# Fitting a nanobody to a MoaD/ThiS family protein

A glutamate projects from a helix beside a patch of leucines, marking the binding site on our target, a MoaD/ThiS family protein from Bacillota. All structures and binding effects here come from computation rather than measurement.

Target sequence: MAKVKFLPPLNQKTTKELFEIEADTLLELCLLLMEKFRLPNTLFFSPCGGLSKDIVILVNRRNAHTLKGLETDLNQDTEVLVMRYFVGG

Starting nanobody: QVQLVESGGGLVQPGGSLRLSCAASRSSSSFYYFGWYRQAPGKERESVASHVKKSHIFYADSVKGRFTISRDNAKNTVYLQMNSLKPEDTAVYYCTTVSSHSYPFSWGQGTQVTVSS

Folding the sequences together gives this model.
């Protein structure tokens, strides 16, 4: 299970607690987070494909864009931080 | 791209049942995500039920125990069984998918469900 944490201010709409969730890829993780916390799909996903430009996801301290994006593999040793860009979105 | 066509909506009395269908133009077995959303007049579109890979199924609290999402891969079709319908379930219902090769959500045109005496 990957360890997930939301950072402010996004954690005000989700949770401030660190939690674990099972997902094999970042795509699956984002879909699960969207449904678990009842978040709009446009928070995570661009209309043109891939991650939204308004979200920052760090996988083991590396920006997902420098990895495989939504295809990035996850495992039980993976730490994921999720936040929005502060510049209004 | 995936084309989705919803059907099965209609007018039904409170306490009744409907089964919505969503036919997909591609094999449904490749989808990471199937979901049903609804939108009542003057309200935001809301998630009703979804199925994420590895059999994770989610329901909105307002429909839990009454609605069941399922799929038939042989027919490339996703279903929403809606039981014990209430007037507050009145809305346009949309199906949506995400596949491994398409990360924008694909949406159908919607089907109207009206629960009224």
């Amino acid at each position: 299970m990957a360890k997930v944490k939301f950072l402010p201010p996004l954690n005000q709409k989700t949770t401030k607690e660190l939690f674990e969730i099972e997902a094999d890829t970042l795509l699956e993780l984002c879909l699960l987070l969207m449904e678990k916390f009842r978040l709009p799909n446009t928070l995570f996903f661009s209309p043109c494909g891939g991650l939204s430009k308004d979200i920052v996801i760090l996988v083991n301290r590396r920006n997902a864009h420098t990895l495989k994006g939504l295809e990035t593999d996850l495992n039980q040793d993976t730490e994921v931080l999720v936040m929005r860009y502060f510049v209004g979105g | 791209q995936v084309q989705l066509v919803e059907s099965g909506g209609g007018l039904v009395q409170p306490g009744g049942s409907l089964r919505l269908s969503c036919a997909a133009s591609r094999s449904s077995s490749s989808f990471y995500y199937f979901g049903w959303y609804r939108q009542a007049p003057g309200k935001e579109r809301e998630s009703v039920a979804s199925h994420v890979k590895k059999s994770h199924i989610f329901y909105a609290d307002s429909v839990k125990g009454r609605f069941t999402i399922s799929r038939d891969n042989a027919k490339n079709t996703v279903y929403l069984q809606m039981n014990s319908l209430k007037p507050e379930d009145t809305a346009v219902y949309y199906c949506t998918t995400v596949s491994s090769h398409s990360y924008p959500f694909s949406w159908g045109q919607g089907t109207q469900v009206t629960v009224s005496s």

Numbering is sequential along each chain, not by an antibody scheme. Mutations are always in the binder, and the residues they touch belong to the target. Each variant is built from and compared with the incumbent, the best design so far.

## Variant 1

Problem: Binder Ser50 hydrogen-bonds to target Glu35, while Phe105 packs against Met34, Asn41 and Phe45. What happens on mutating serine 50 to lysine and phenylalanine 105 to tyrosine?

Solution: The variant ranks far worse, with no reliable placement on the target. Lysine complements glutamate's charge but may be too long here, and tyrosine's hydroxyl may be hard to accommodate.

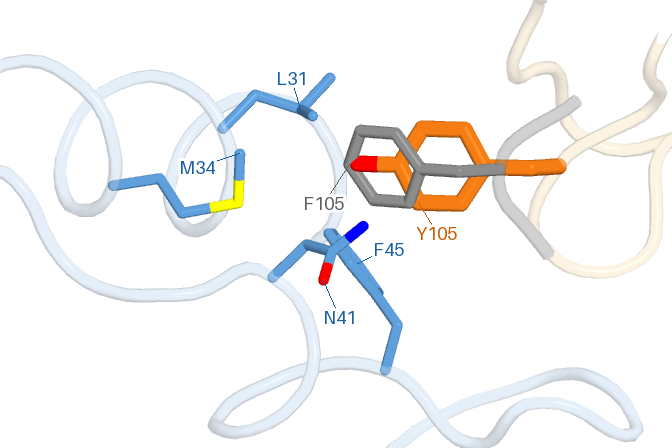
Phenylalanine 105 to tyrosine near target Leu31, Met34, Asn41 and Phe45, with the old side chain gray, the new orange and the target blue. In every panel, a dashed line is a polar contact in that particular model; only those that persist from model to model count as bonds in the text.

## Variant 2

Problem: Phe58 lies against target Leu32, Glu35 and Lys36, and Pro104 against Pro47 and Gly49. How do phenylalanine 58 to glutamine and proline 104 to asparagine fare?

Solution: Together they are predicted to diminish binding. Gln58 and Asn104 hydrogen-bond to the backbone of Lys36 and Gly49 respectively, and binder Tyr103 reaches Glu71. However, the mutated positions lose Leu32 and Pro47, so polar gains may not repay the lost nonpolar packing.

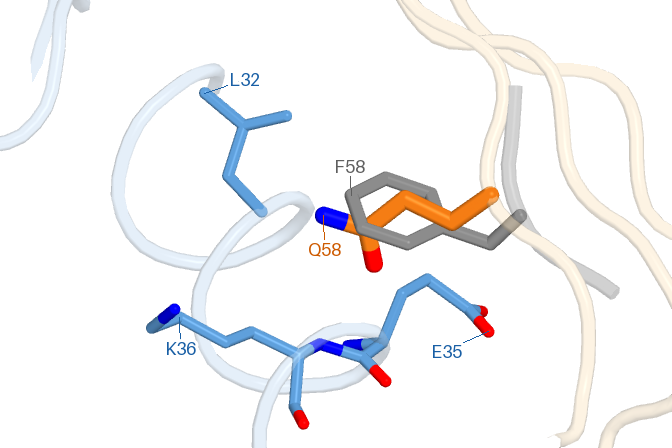
Phenylalanine 58 to glutamine, with target Leu32, Glu35 and Lys36.

## Variant 3

Problem: Lys54 only grazes target Asp24, while Phe58 spans Leu32, Glu35 and Lys36. What follows from lysine 54 to tyrosine with phenylalanine 58 to asparagine?

Solution: This pair ranks worse. Tyr54 finds no lasting partner, and Asn58 keeps only Glu35. A short amide probably cannot cover the leucine as the ring does.

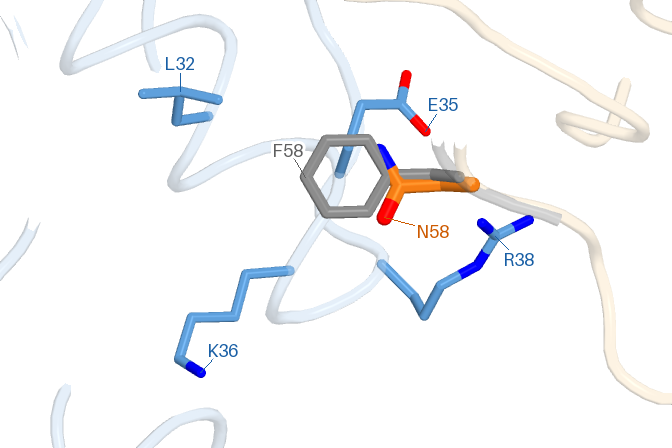
Phenylalanine 58 to asparagine, with target Leu32, Glu35, Lys36 and Arg38.

## Variant 4

Problem: In the binder's CDR3 loop, Ser102 has no stable contact and Pro104 rests on target Pro47 and Gly49. What about serine 102 to aspartate and proline 104 to arginine?

Solution: The variant ranks better and becomes the incumbent. Arg104 packs against Cys48, and Asp102 brushes Gly49 and Gly50. Between them, binder Tyr103 gains a backbone-to-backbone hydrogen bond with Gly50 and packs against Glu71. Removing proline's constraint may let the loop settle, though neither mutation is tested alone.

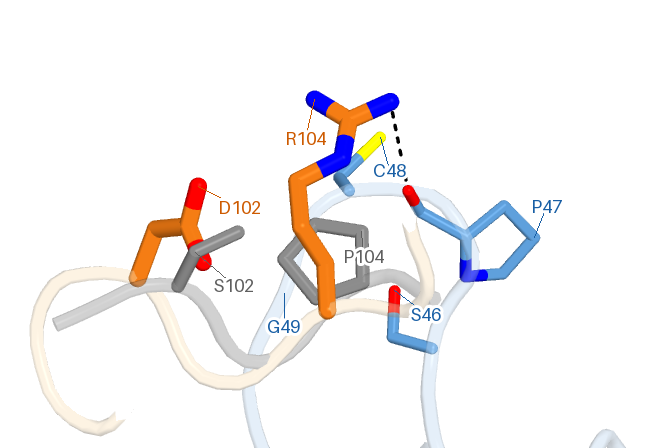
Proline 104 to arginine and serine 102 to aspartate, with target Ser46, Pro47, Cys48 and Gly49.

## Variant 5

Problem: Tyr33 touches target Leu31 and Met34 and hydrogen-bonds to Glu35. His56 meets Leu32, Arg104 meets Cys48, and Phe105 meets Met34, Asn41 and Phe45. How do tyrosine 33 to proline, histidine 56 to tyrosine, arginine 104 to leucine and phenylalanine 105 to serine fare?

Solution: Predicted binding falls sharply, and no trustworthy complex emerges. Losing the rings at 33 and 105 is a plausible cause.

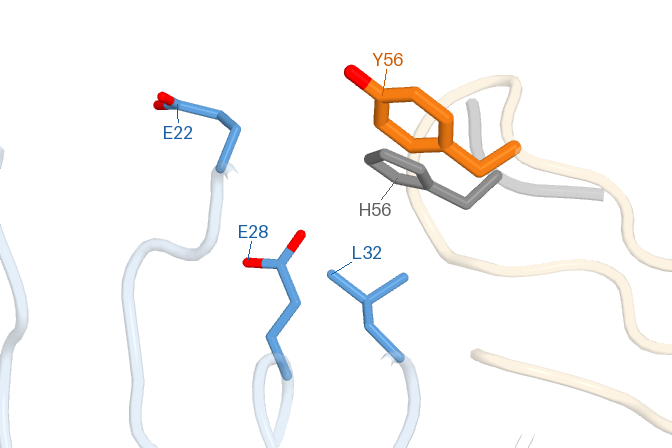
Histidine 56 to tyrosine, overlaid on the earlier design's pose, with target Glu22, Glu28 and Leu32.

## Variant 6

Problem: Arg104 contacts target Cys48, and Phe105 sits against Met34, Asn41 and Phe45. What comes of arginine 104 to tyrosine and phenylalanine 105 to histidine?

Solution: The result ranks far worse, and its docking is uncertain. Histidine keeps a ring, but a smaller, more polar one that may suit methionine and phenylalanine poorly.

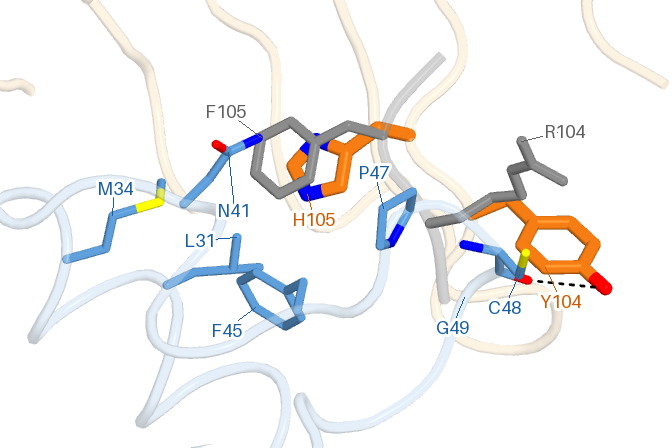
Phenylalanine 105 to histidine and arginine 104 to tyrosine, with target Met34, Asn41, Phe45 and Cys48.

## Variant 7

Problem: Phe58 covers target Leu32, Glu35 and Lys36, while Asp102 skims Gly49 and Gly50. What do phenylalanine 58 to tryptophan and aspartate 102 to arginine do?

Solution: They are expected to diminish binding. Arg102 remains peripheral, Trp58 retains only Glu35, and binder Ser47 loses a backbone hydrogen bond to target Arg38. The larger ring apparently fits the helix less well.

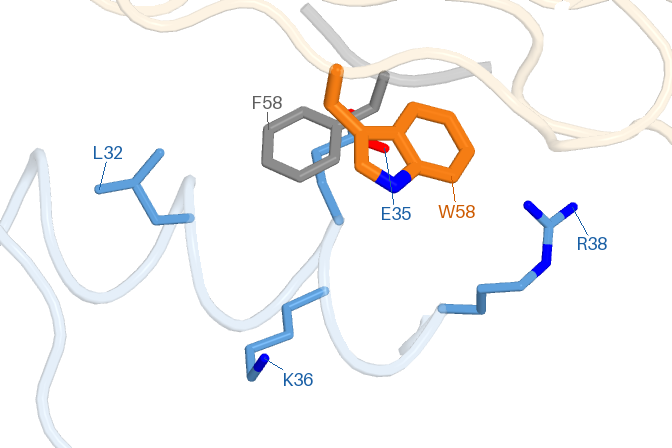
Phenylalanine 58 to tryptophan, with target Leu32, Glu35, Lys36 and Arg38.

## Variant 8

Problem: Arg104 rests on target Cys48, and Phe105 on Met34, Asn41 and Phe45. How does arginine 104 to methionine with phenylalanine 105 to valine compare?

Solution: It ranks far worse, without a dependable binding mode. Valine is nonpolar but may be too short to fill the ring's place.

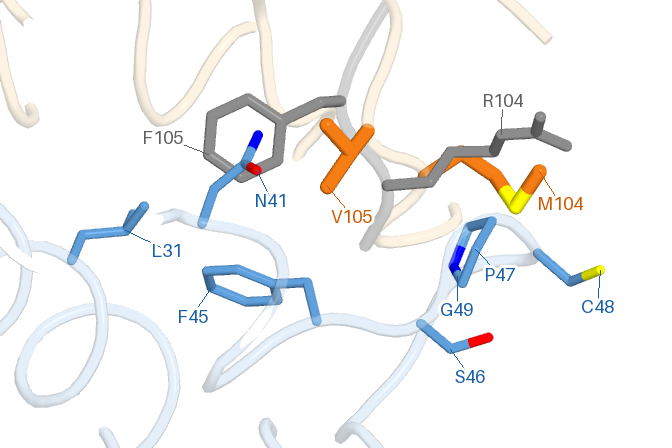
Phenylalanine 105 to valine and arginine 104 to methionine, with target Leu31, Asn41, Phe45 and Cys48.

## Variant 9

Problem: Tyr59 just reaches target Arg38, and Phe105 contacts Met34, Asn41 and Phe45. What is the effect of tyrosine 59 to tryptophan and phenylalanine 105 to tyrosine?

Solution: Predicted binding diminishes greatly. Tyr105 keeps the same neighbors, while Trp59 has no lasting contact. Target Arg38 gains a salt bridge with binder Asp61 but loses its hydrogen bond with Ser47. These contacts hardly explain so large a drop, though burying the new hydroxyl could be costly.

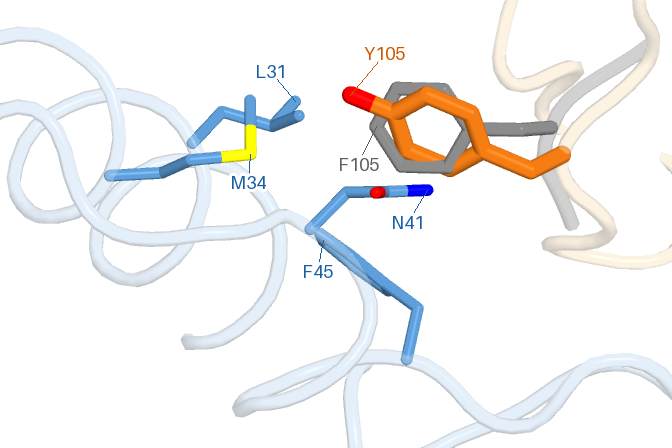
Phenylalanine 105 to tyrosine, with target Leu31, Met34, Asn41 and Phe45.

## Variant 10

Problem: Val52 packs against target Leu31 and Leu32, while Val98 has only glancing contact with Leu27 and Leu31. What happens with valine 52 to isoleucine and valine 98 to leucine?

Solution: The pair is predicted to boost binding and joins the incumbent. Ile52 keeps both leucines, and Leu98 now packs against Leu31. Slightly larger hydrocarbon side chains probably fill gaps over this greasy patch.

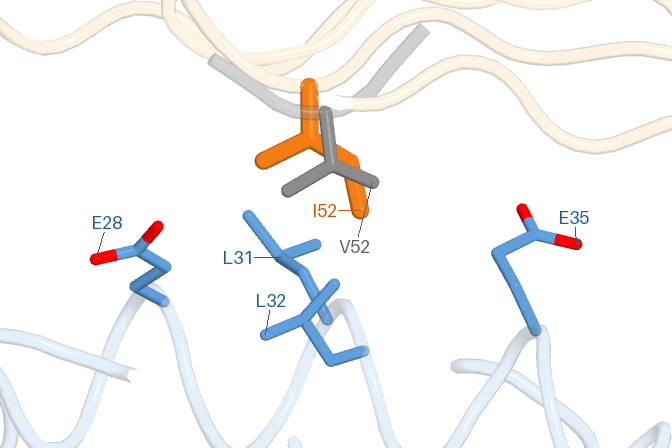
Valine 52 to isoleucine, with target Glu28, Leu31, Leu32 and Glu35.

## Variant 11

Problem: Ser50 hydrogen-bonds to target Glu35, Phe58 covers Leu32 and Glu35, and Asp102 skims Gly49 and Gly50. Tyr103 packs against Leu27, Leu70 and Glu71, hydrogen-bonding to Glu71 and the Gly50 backbone. What follows from serine 50 to aspartate, phenylalanine 58 to serine, aspartate 102 to glutamate and tyrosine 103 to lysine?

Solution: The variant ranks far worse. Asp50 puts negative charge beside Glu35, which loses its hydrogen bond with binder Tyr33. Ser58 disengages, Glu102 stays marginal, and Arg104 leaves Cys48. Lys103 forms a salt bridge with Glu71 but gives up Leu27. Repulsion and lost packing likely outweigh that bridge.

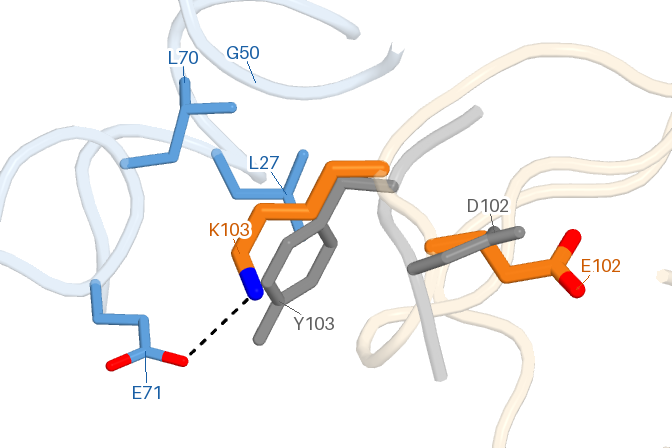
Tyrosine 103 to lysine and aspartate 102 to glutamate, with target Leu27, Gly50, Leu70 and Glu71.

## Variant 12

Problem: Tyr32, in CDR1, touches target Leu27, Glu28 and Leu31, while Ser29, Ser30 and Ser55 have no regular partners. How do serine 29 to phenylalanine, serine 30 to arginine, tyrosine 32 to proline and serine 55 to asparagine fare?

Solution: They rank better, and all are carried forward. Pro32 keeps only Leu31, and the other new residues stay unengaged. Elsewhere, binder Lys54 gains salt bridges with Asp24 and Glu28, and Ile52 reaches Glu35. Ser47 loses its hydrogen bond to Glu35, and Leu98 leaves Leu31. The benefit seems indirect, perhaps from reseated loops.

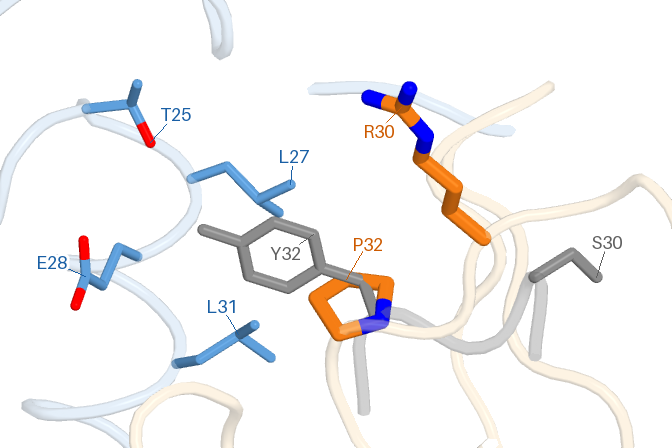
Tyrosine 32 to proline and serine 30 to arginine, with target Thr25, Leu27, Glu28 and Leu31.

## Variant 13

Problem: Tyr33 and Ser50 hydrogen-bond to target Glu35, with Tyr33 also covering Leu31 and Met34. Leu98 now meets Leu27 and Phe45, and Arg104 meets Cys48 and Gly49. What about tyrosine 33 to arginine, serine 50 to arginine, leucine 98 to asparagine and arginine 104 to lysine?

Solution: This combination ranks far worse and yields no convincing complex. The arginines may crowd Glu35 despite their complementary charge, while asparagine removes a nonpolar surface.

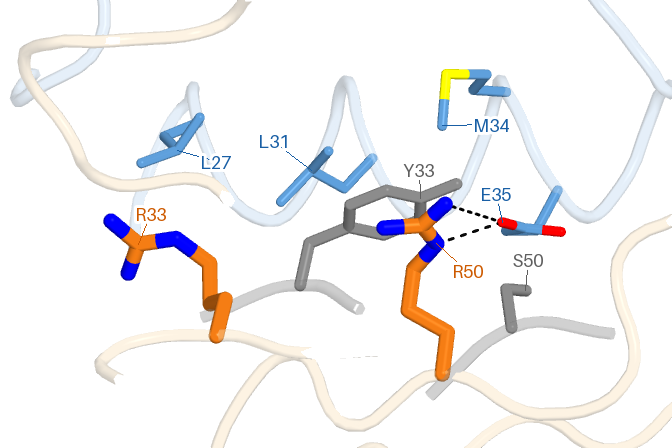
Tyrosine 33 to arginine and serine 50 to arginine, with target Leu27, Leu31, Met34 and Glu35.

## Variant 14

Problem: Lys53 grazes target Glu28, and His101 has no consistent partner. What do lysine 53 to aspartate and histidine 101 to tyrosine do?

Solution: Predicted binding is essentially unchanged, so the incumbent stays. Neither new residue engages the target, suggesting that both positions are peripheral.

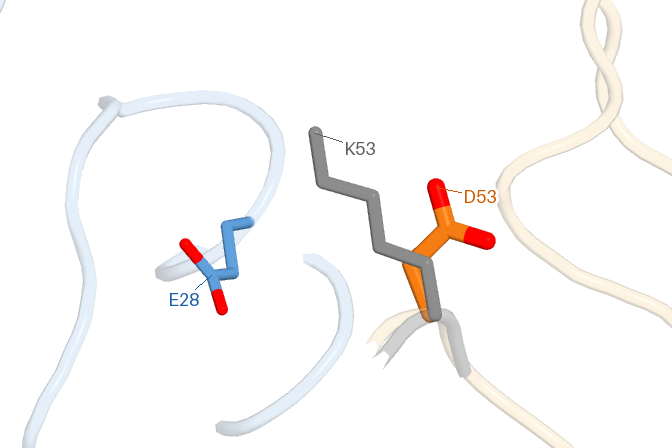
Lysine 53 to aspartate, with target Glu28.

## Variant 15

Problem: Ile52 packs against target Leu31, Leu32 and Glu35, and Phe105 against Met34, Asn41 and Phe45. How do isoleucine 52 to tyrosine and phenylalanine 105 to glutamine compare?

Solution: They rank far worse, leaving the binder's position unresolved. Tyrosine may overfill the space by the helix, and glutamine lacks a broad nonpolar face.

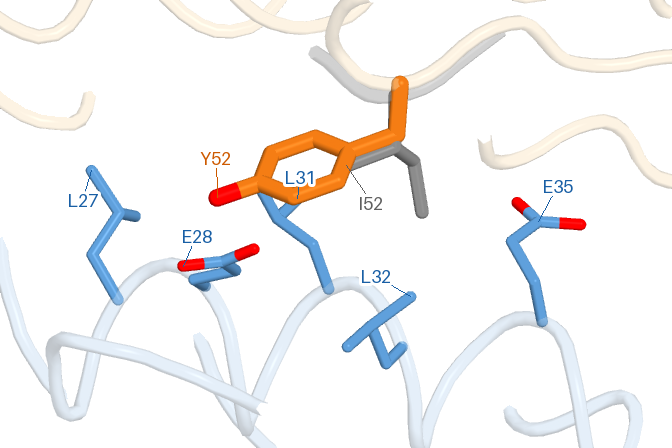
Isoleucine 52 to tyrosine, overlaid on the earlier design's pose, with target Leu31, Leu32 and Glu35.

## Variant 16

Problem: Ile52 covers target Leu31, Leu32 and Glu35, while Tyr103 engages Leu27, Gly50, Leu70 and Glu71. What comes of isoleucine 52 to alanine and tyrosine 103 to histidine?

Solution: The modelled effect is diminished binding. Ala52 falls out of contact, and His103 keeps Leu70 and Glu71 but loses Leu27 and the Gly50 backbone bond. Binder Lys53 takes over the Glu28 salt bridge from Lys54. Both smaller side chains probably leave leucines uncovered.

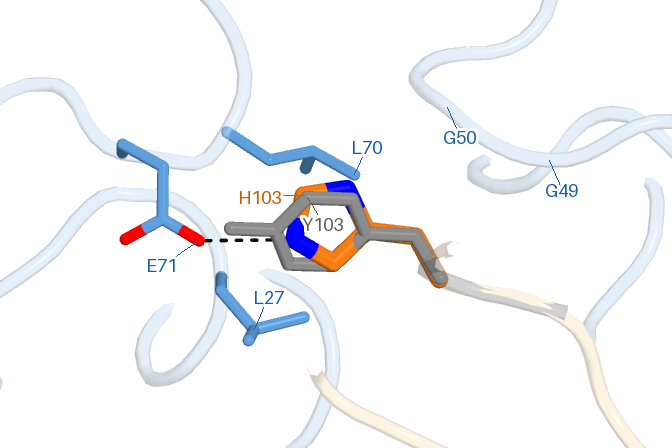
Tyrosine 103 to histidine, with target Leu27, Gly50, Leu70 and Glu71.

## Variant 17

Problem: Ser50 hydrogen-bonds to target Glu35, Asp102 skims Gly49 and Gly50, Arg104 meets Cys48 and Gly49, and Phe105 meets Met34, Asn41 and Phe45. What follows from serine 50 to threonine, aspartate 102 to glutamine, arginine 104 to asparagine and phenylalanine 105 to histidine?

Solution: The variant ranks far worse, with no credible docking. Histidine at 105 is again a suspect, although threonine's extra methyl group could also crowd Glu35.

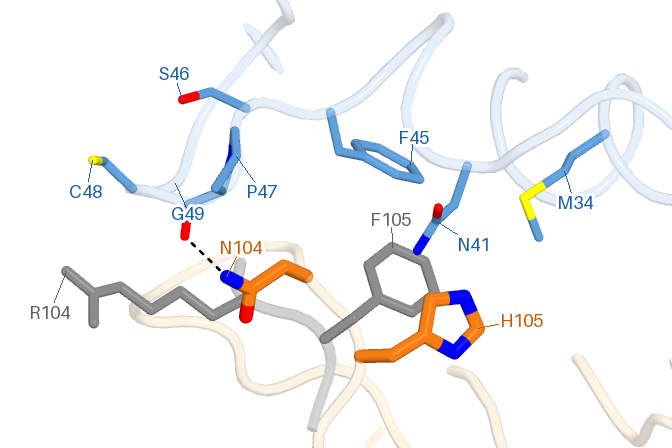
Phenylalanine 105 to histidine and arginine 104 to asparagine, with target Met34, Asn41, Phe45 and Cys48.

## What this target wants

The best design is variant 12, which also carries the mutations of variants 4 and 10. It ranks far better than the start and has a confidently predicted interface.

Final nanobody: QVQLVESGGGLVQPGGSLRLSCAASRSSFRFPYFGWYRQAPGKERESVASHIKKNHIFYADSVKGRFTISRDNAKNTVYLQMNSLKPEDTAVYYCTTLSSHDYRFSWGQGTQVTVSS

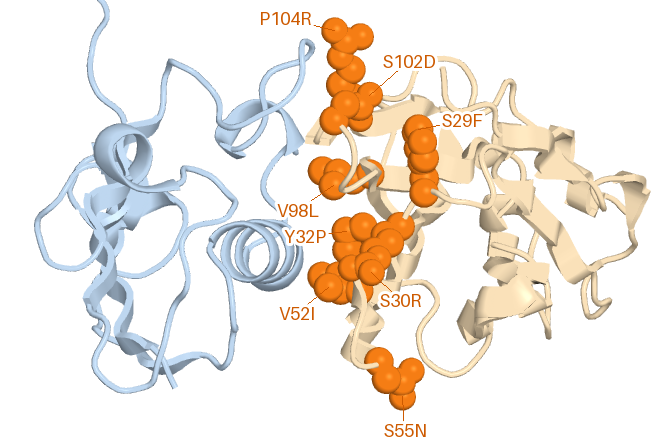
The final complex, with the target pale blue, the binder pale orange and side chains that differ from the start as orange spheres.

The predictions favor binder Phe105 against target Met34, Asn41 and Phe45. Every variant replacing it ranks far worse, though each also carries other mutations. At target Glu35, they favor neutral hydrogen-bond donors, namely Tyr33 and the small Ser50.

Over the target's leucines, they favor medium-sized aliphatic side chains, Ile52 and Leu98, along with Phe58, which Pro32 and His56 accompany. At the edges, the favored design places Lys54 by target Asp24 and Glu28, Arg104 along Cys48 and Gly49, and Tyr103 against Leu27, Gly50, Leu70 and Glu71.

The predictions argue against charge or extra bulk at binder position 50, much smaller or larger residues at 52, and trading the rings at 33, 58, 103 and 105 for polar contacts.